# Antibody variants against DmpK

The target is DmpK, the auxiliary component of phenol 2-monooxygenase from Pseudomonas sp.

Target sequence: TVTNTPTPTFDQLTRYIRVRSEPEAKFVEFDFAIGHPELFVELVLPQDAFVKFCQHNRVVAMDEAMAKAVDDDMVKWRFGDVGRRLPKDPG

Starting antibody Fv, numbered sequentially along each chain: VH: QVQLVQSGAEVKKPGASVKVSCKGSGYSFIYNYIHWVRQAPGQRLEWIGEIFIPLSITKYNQKFKGRVTLTVDISASTAYMELSSLRSEDTAVYYCARQPGNRPVDIWGQGTLVTVSS VL: DVVMTQSPLSLPVTPGEPASISCRSSQSLLNDRGYNRLNWYLQKPGQSPQLLIYGAKNRASGVPDRFSGSGSGTDFTLKISRVEAEDVGVYYCMQALFYPRTFGQGTKVEIK

Co-folded model of the target and the binder:
């Protein structure tokens, strides 16, 4: 319910980021979320645009615990064996 | 309850523009993409484009680039699709649909029939 | 564009009998996180599409367990174990890995 507690505005929500690409990649591939890390979206930007994006959005990097929680939530959206491979090419 | 409610049917002449609205309710509008998809009579579903609401980042099907503009009004929880330079081939039902973050496109609006006739 | 090919395009069924719909993608839909970005939708007569299966295999909330999805990479199947009258409509597969997003032609399931 919404009585007595102020609702945070959009600008007050924490903006989370998780970089997936290699540090030297021409294009930065990353996850971006506002408020709820598990509702991240996948974005791609050139390196210079990525730096500006991070400054503008005042992003916070996901720590290992948060990233694990997000990954565990992703499993819930896929029931059964997801991307399972034969033992000699684990991925 | 989660729903997307679209504006009503439109009849337009060739060369005109149409702007369809899509109002979300029952969920946090800002964490989503809104996709736009159309279906001409007897044809398959055709993806028009998407907008990532918090950043207004758009992607368009190349087929429609130059004629389609996707926008959002976060305070009104409403997304818009504007299609210009209408032709008879643009006669279709236009749907909006939400995609929460990285999750699948799950909830669709009721559709808006746009008829383009001379 | 990634081409999505469904078969059959028309599927008359007797109530209570199983149904099976194939969807083939011109490119693998398995992403770098191990998920297949393949969804199935049902469009009942006069209605908007509704999500049935996401990630090739996962039933959406509220979808009966007679619906199941399988497959990976380029070949996918939707099965209905016992078709009911309410299952009539057009079934679409959709790929969500590549831009533009693309749909199959649709498979019209109807009671004969």
């Amino acid at each position: 319910t919404v009585t007595n507690t102020p609702t945070p505005t959009f600008d007050q929500l924490t903006r989370y980021i998780r970089v997936r690409s290699e540090p030297e990649a021409k294009f930065v591939e990353f996850d971006f979320a506002i408020g709820h890390p598990e509702l991240f979206v996948e974005l791609v930007l050139p390196q210079d645009a990525f730096v500006k994006f991070c400054q503008h959005n005042r992003v916070v990097a996901m720590d290992e615990a948060m990233a694990k929680a997000v990954d565990d939530d992703m499993v819930k959206w896929r029931f059964g064996d997801v991307g399972r491979r034969l033992p000699k090419d684990p991925g | 309850q989660v729903q997307l409610v679209q504006s009503g049917a439109e009849v337009k002449k060739p060369g005109a523009s149409v702007k369809v609205s899509c109002k979300g309710s029952g969920y946090s509008f800002i964490y989503n993409y809104i996709h736009w998809v159309r279906q001409a009579p007897g044809q398959r579903l055709e993806w028009i484009g998407e907008i990532f609401i918090p950043l207004s980042i758009t992607k368009y099907n190349q087929k429609f680039k130059g004629r389609v503009t996707l926008t959002v009004d976060i305070s009104a929880s409403t997304a818009y699709m504007e299609l210009s330079s209408l032709r008879s081939e643009d006669t279709a039902v236009y749907y909006c649909a939400r995609q929460p973050g990285n999750r699948p496109v799950d909830i669709w609006g009721q559709g808006t029939l746009v008829t383009v006739s001379s | 564009d990634v081409v999505m090919t469904q078969s059959p395009l028309s599927l008359p069924v007797t109530p209570g009998e199983p149904a099976s719909i194939s969807c083939r993608s011109s490119q693998s839909l398995l992403n770098d996180r191990g998920y297949n970005r393949l969804n199935w939708y049902l469009q009942k007569p006069g209605q908007s599409p509704q999500l049935l299966i996401y990630g090739a295999k996962n039933r959406a909330s509220g979808v009966p367990d007679r619906f199941s999805g399988s497959g990976s990479g380029t070949d996918f199947t939707l099965k209905i174990s016992r078709v009911e009258a309410e299952d009539v409509g057009v079934y679409y597969c959709m790929q969500a890995l590549f831009y533009p997003r693309t749909f199959g032609q649709g498979t019209k399931v109807e009671i004969k």

All structures and effects on binding here come from computation, not experiment.

## Mutant 1

Problem: The starting design has no dependable modelled pose, so the contacts of heavy N102 in CDR-H3 are unknown. Would N102F be considered an affinity-maturing change?

Solution: No, it is predicted to erode affinity. The mutant's pose is also uncertain, so contacts cannot explain the loss. The start remains the incumbent.

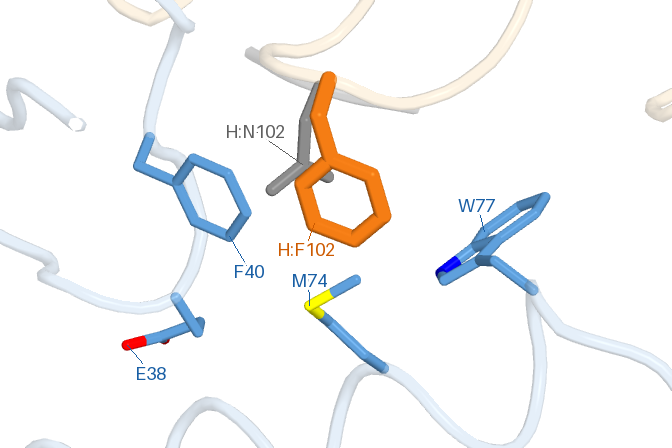
Heavy N102F, with the old side chain gray, the new one orange, and target E38, F40, M74 and W77 blue. These views use one predicted model apiece and draw its polar contacts as dashes; the description keeps to bonds found in a majority of the models.

## Mutant 2

Problem: Heavy Y31 in CDR-H1 and light K57 in CDR-L2 likewise have no assignable contacts. True or false: heavy Y31N + light K57S would outperform the incumbent.

Solution: True, it is predicted to bind better and becomes the incumbent. A pose emerges in which heavy N31 hydrogen-bonds to the backbone of target I34 and rests against I34 and L39. Light S57 makes no consistent contact. Asparagine's compact amide may suit this stretch of backbone, but neither substitution is tested alone.

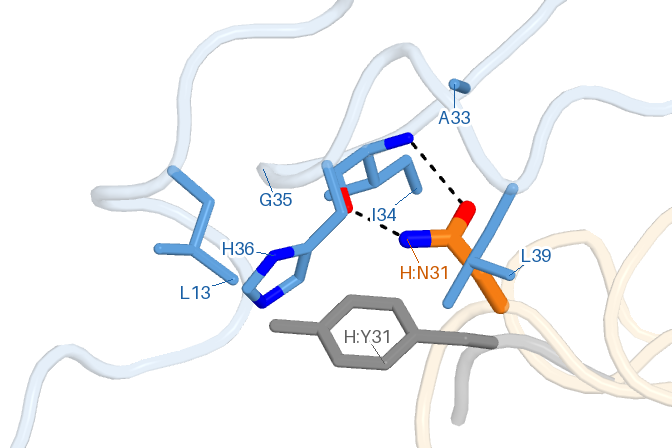
Heavy Y31N with target A33, I34 and L39.

## Mutant 3

Problem: Light Y35 in CDR-L1 lies against target R78 and hydrogen-bonds to it. Would you expect Y35I to loosen the antibody's hold?

Solution: No, the modelled hold is about unchanged, and the incumbent stays. Isoleucine still touches target R78, without the hydrogen bond. The pose shifts, and a new salt bridge from light D32 to target R20 may compensate.

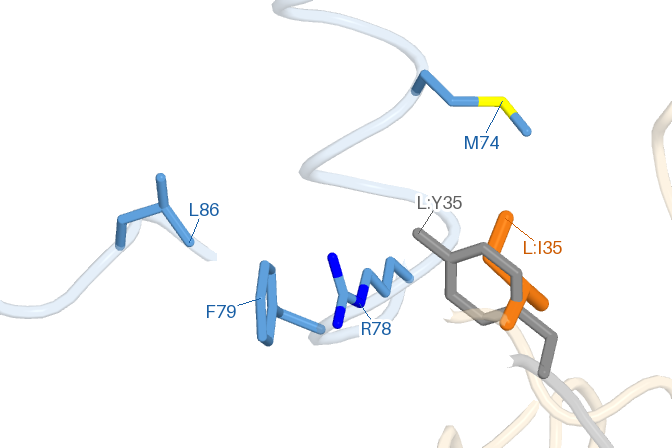
Light Y35I with target M74, R78 and F79.

## Mutant 4

Problem: Heavy G101 in CDR-H3 grazes target L39, F40 and V41. Is G101L likely to gain or lose affinity?

Solution: It is predicted to lose a great deal and is dropped. No reliable pose remains. There may be no room for a side chain here, or the loop may need glycine's flexibility.

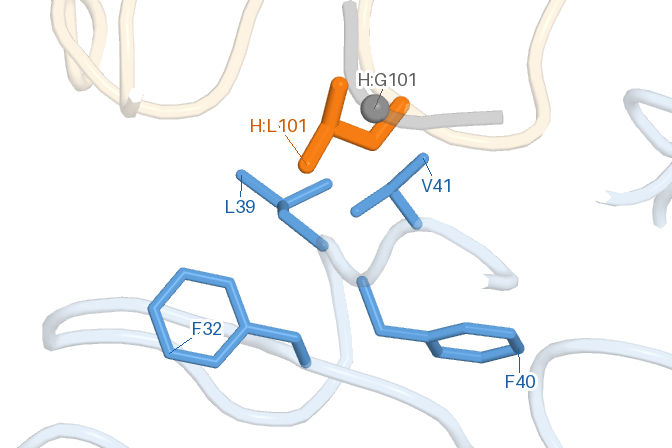
Heavy G101L with target L39, F40 and V41.

## Mutant 5

Problem: Heavy P54 in CDR-H2 contacts target F10 and I34, while light Y35 engages target R78. Would heavy P54V + light Y35I mature affinity?

Solution: No, computed affinity stays flat, and neither is kept. In a shifted pose, valine retains target I34 but loses F10, and isoleucine touches target R78 without a hydrogen bond. A new salt bridge between light R33 and target D31 may offset these losses.

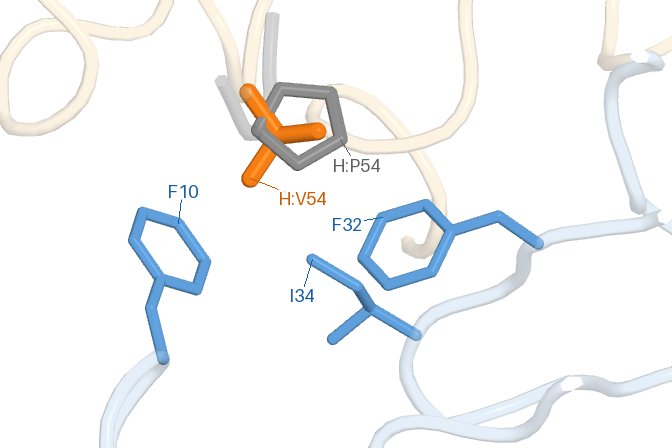
Heavy P54V with target F10, F32 and I34.

## Mutant 6

Problem: Light N58 in CDR-L2 has no stable partner on the target. True or false: N58Q would outperform the incumbent.

Solution: False, the two are predicted to tie, so asparagine stays. The pose moves, and the longer glutamine only brushes target K76, R78 and F79, probably too lightly to matter.

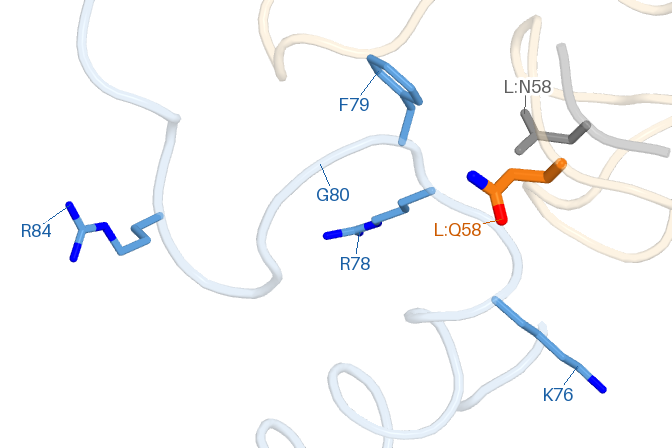
Light N58Q with target K76, R78 and F79.

## Mutant 7

Problem: Heavy L55 in CDR-H2 nestles against target F32 and F53. Would you expect L55I to loosen the hold?

Solution: Yes, the predicted hold loosens, so leucine stays. The mutant cannot be placed reliably. Isoleucine is similarly hydrophobic but branches nearer the backbone, which may fit these aromatic rings poorly.

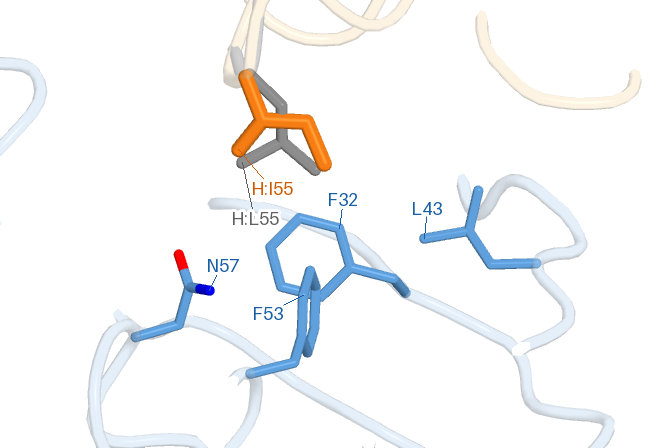
Heavy L55I with target F32, L43 and F53.

## Mutant 8

Problem: Heavy Y33 in CDR-H1 presses against target V41. Is Y33L likely to gain or lose affinity?

Solution: It is expected to gain affinity and becomes the incumbent. Leucine only skims target V41, and the pose shifts, costing heavy N31 its packing against target I34. These contacts do not explain the gain, though a smaller nonpolar residue may let the antibody settle better.

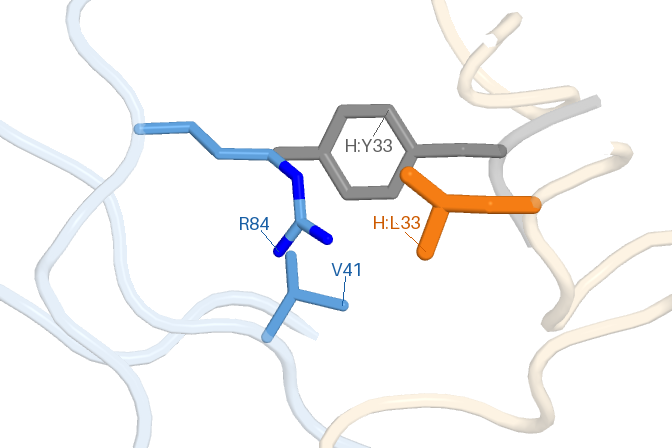
Heavy Y33L with target V41 and R84.

## Mutant 9

Problem: Light Y35 now rests on target R78 and F79. Would Y35I be affinity-maturing in this background?

Solution: No, predicted affinity stays flat, and tyrosine remains. Isoleucine meets target M74 and R78. As the pose shifts, the heavy chain gains contacts with target P90 and G91 but loses some with F10, perhaps an even trade.

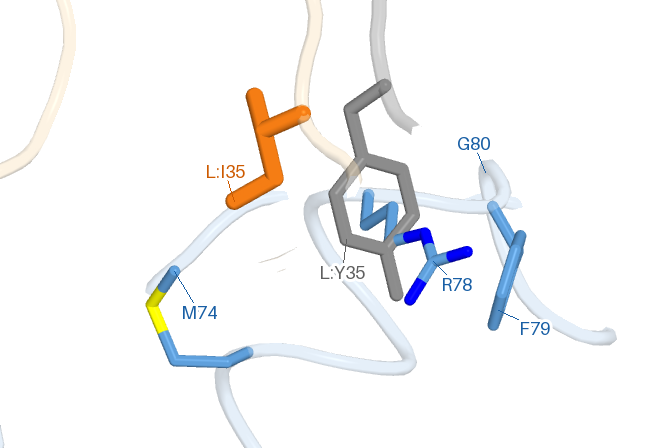
Light Y35I with target M74, R78 and F79.

## Mutant 10

Problem: Heavy L33 makes only glancing contact with target V41. True or false: L33E would outperform the incumbent.

Solution: False, it is predicted to underperform and is dropped. Its pose is unresolved. Unlike tyrosine or leucine, glutamate would put a charge beside the nonpolar valine, where shedding water is probably costly.

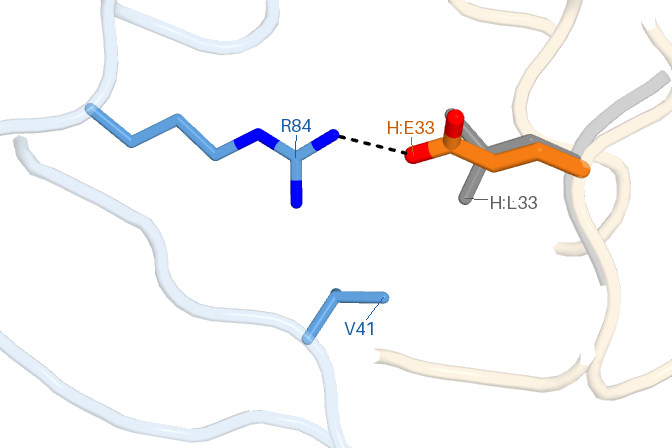
Heavy L33E with target V41 and R84.

## Mutant 11

Problem: Light A96 in CDR-L3 makes no lasting target contact. Would you expect A96T to loosen the hold?

Solution: No, the computed hold is essentially unchanged, and alanine stays. The pose adjusts, but threonine also finds no partner, suggesting that this position lies outside the interface.

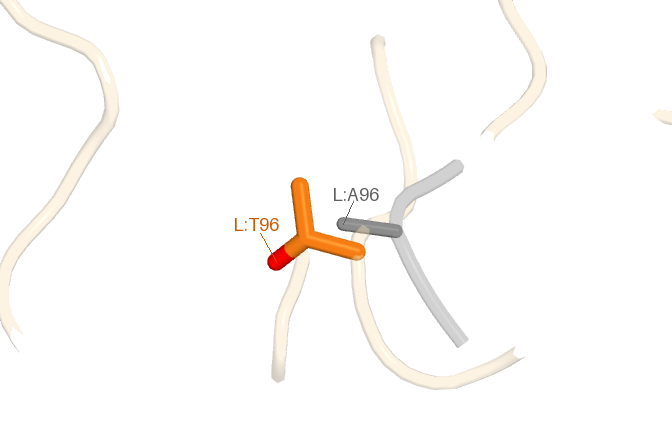
Light A96T, with no target residue near enough to draw.

## Mutant 12

Problem: Heavy N102 lies against target F40, shares a backbone hydrogen bond with it, and hydrogen-bonds to target E42. Is N102H likely to gain or lose affinity?

Solution: A large gain is predicted, making this the incumbent. Histidine keeps both interactions with target F40, trades the E42 bond for one to the E38 backbone, and reaches W77. Its ring may succeed by combining packing with hydrogen bonding. Phenylalanine, tried in the starting background, has no side-chain group for such a bond.

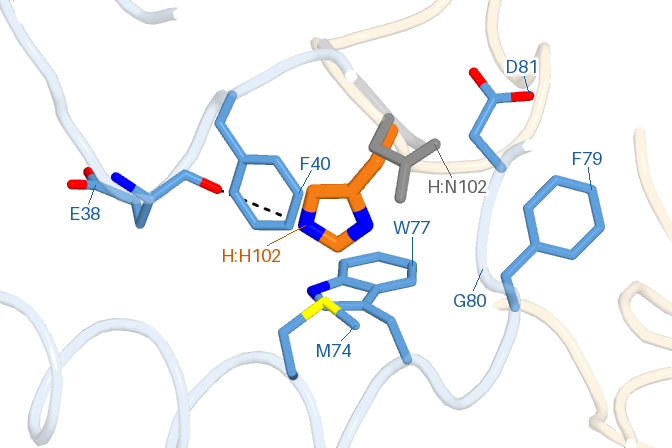
Heavy N102H with target E38, F40 and W77.

## Mutant 13

Problem: Heavy I53 in CDR-H2 has no regular contact, whereas heavy H102 engages target E38, F40 and W77. Would heavy I53V + H102N mature affinity?

Solution: No, the pair erodes predicted affinity and is dropped. Valine has no regular contact either, while asparagine keeps target F40 but loses E38 and W77. Mutant 12 points to the reversion as the likely cause, though valine could contribute.

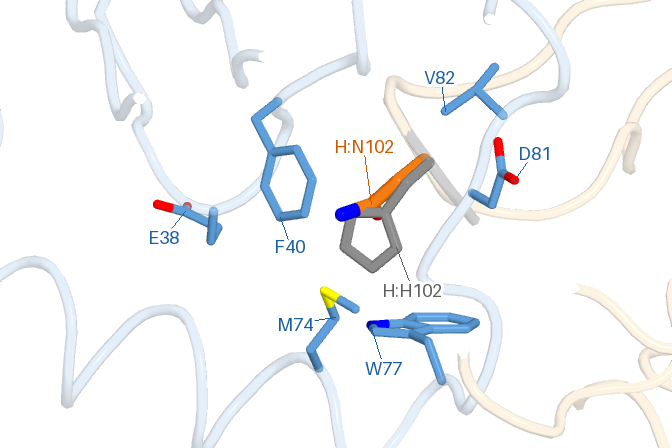
Heavy H102N with target E38, F40 and W77.

## Mutant 14

Problem: Heavy I30 in CDR-H1 leans on target F10. True or false: I30T would outperform the incumbent.

Solution: False, it is expected to underperform, so isoleucine stays. Threonine still touches target F10, but its smaller, more polar side chain probably suits the aromatic ring less well.

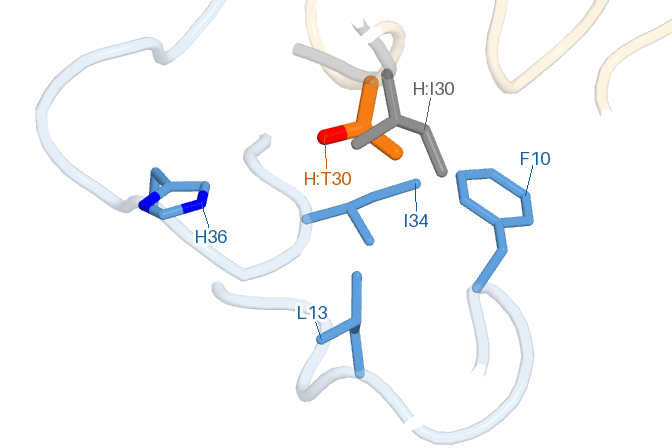
Heavy I30T with target F10, L13 and I34.

## Mutant 15

Problem: Heavy P100 in CDR-H3 scarcely reaches target L39. Would you expect P100L to loosen the hold?

Solution: No, the modelled hold tightens, and this becomes the incumbent. Leucine packs against target L39, plausibly covering that hydrophobic surface better. The pose also shifts: light R33 reaches target F40 and light Y35 reaches target W77, while heavy R103 loses its salt bridge to target D73.

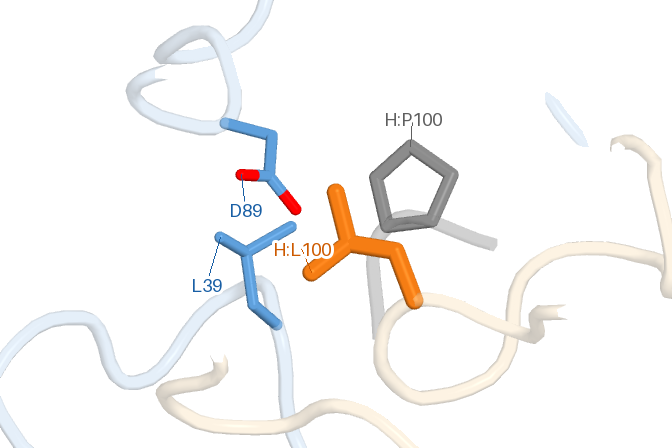
Heavy P100L with target L39 and D89.

## Mutant 16

Problem: Light Y35 now sits against target W77 and R78. Is Y35I likely to gain or lose affinity here?

Solution: Likely neither; predicted affinity holds, and tyrosine stays. Isoleucine touches the same residues, suggesting that this packing needs no aromatic ring.

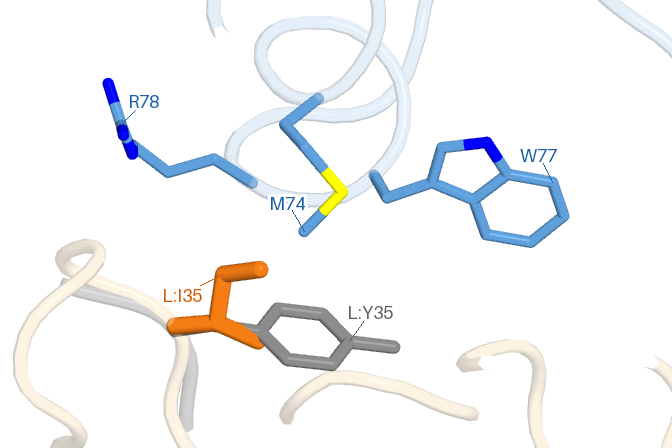
Light Y35I with target M74, W77 and R78.

## Mutant 17

Problem: Heavy H102 hydrogen-bonds to the target backbone at E38 and F40 and contacts F40, M74 and W77. Would H102N alone be affinity-maturing?

Solution: No, computed affinity stays flat, and histidine remains. Asparagine still bonds to target E38 and F40, though it loses M74 and W77. Keeping the E38 bond, now with heavy L100 nearby, may explain why asparagine is tolerated better than before.

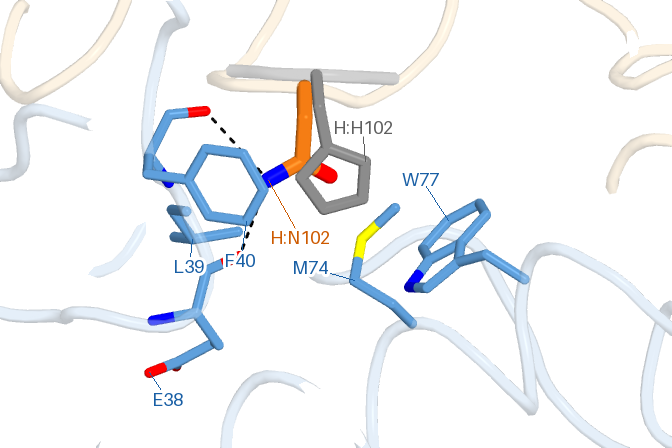
Heavy H102N with target E38, F40, M74 and W77.

## What DmpK wants from a binder

The best design is mutant 15, carrying heavy Y31N + Y33L + P100L + N102H and light K57S. It is predicted to bind far better than the start, with moderate confidence in the modelled interface.

Its sequence: VH: QVQLVQSGAEVKKPGASVKVSCKGSGYSFINNLIHWVRQAPGQRLEWIGEIFIPLSITKYNQKFKGRVTLTVDISASTAYMELSSLRSEDTAVYYCARQLGHRPVDIWGQGTLVTVSS VL: DVVMTQSPLSLPVTPGEPASISCRSSQSLLNDRGYNRLNWYLQKPGQSPQLLIYGASNRASGVPDRFSGSGSGTDFTLKISRVEAEDVGVYYCMQALFYPRTFGQGTKVEIK

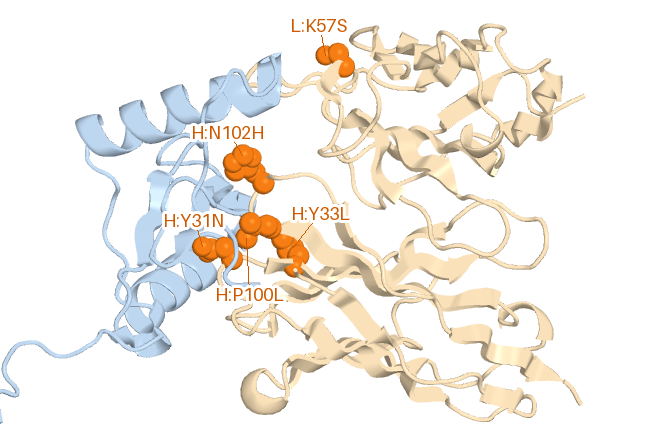
The final complex, with the target pale blue, the antibody pale orange and side chains that differ from the start as orange spheres.

The predictions favor hydrophobic packing combined with hydrogen bonds to the target's backbone. Heavy I30, F52, P54 and L55 cover target F10, F32, I34, V41 and F53, while heavy L100 covers target L39. Compact polar side chains reach the backbone: heavy N31 at target I34, and heavy H102 at target E38. Histidine also packs against target F40 and W77, although asparagine ties with it once heavy L100 is present. At heavy 33, leucine is preferred to tyrosine.

Light D32 adds a salt bridge to target R20, and light R33 to target D31 and E42, though neither position is varied. Light 35 accepts tyrosine or isoleucine against target R78.

The predictions argue against bulk at heavy 101, a negative charge at heavy 33, threonine at heavy 30, isoleucine at heavy 55 and, at least in the starting background, phenylalanine at heavy 102.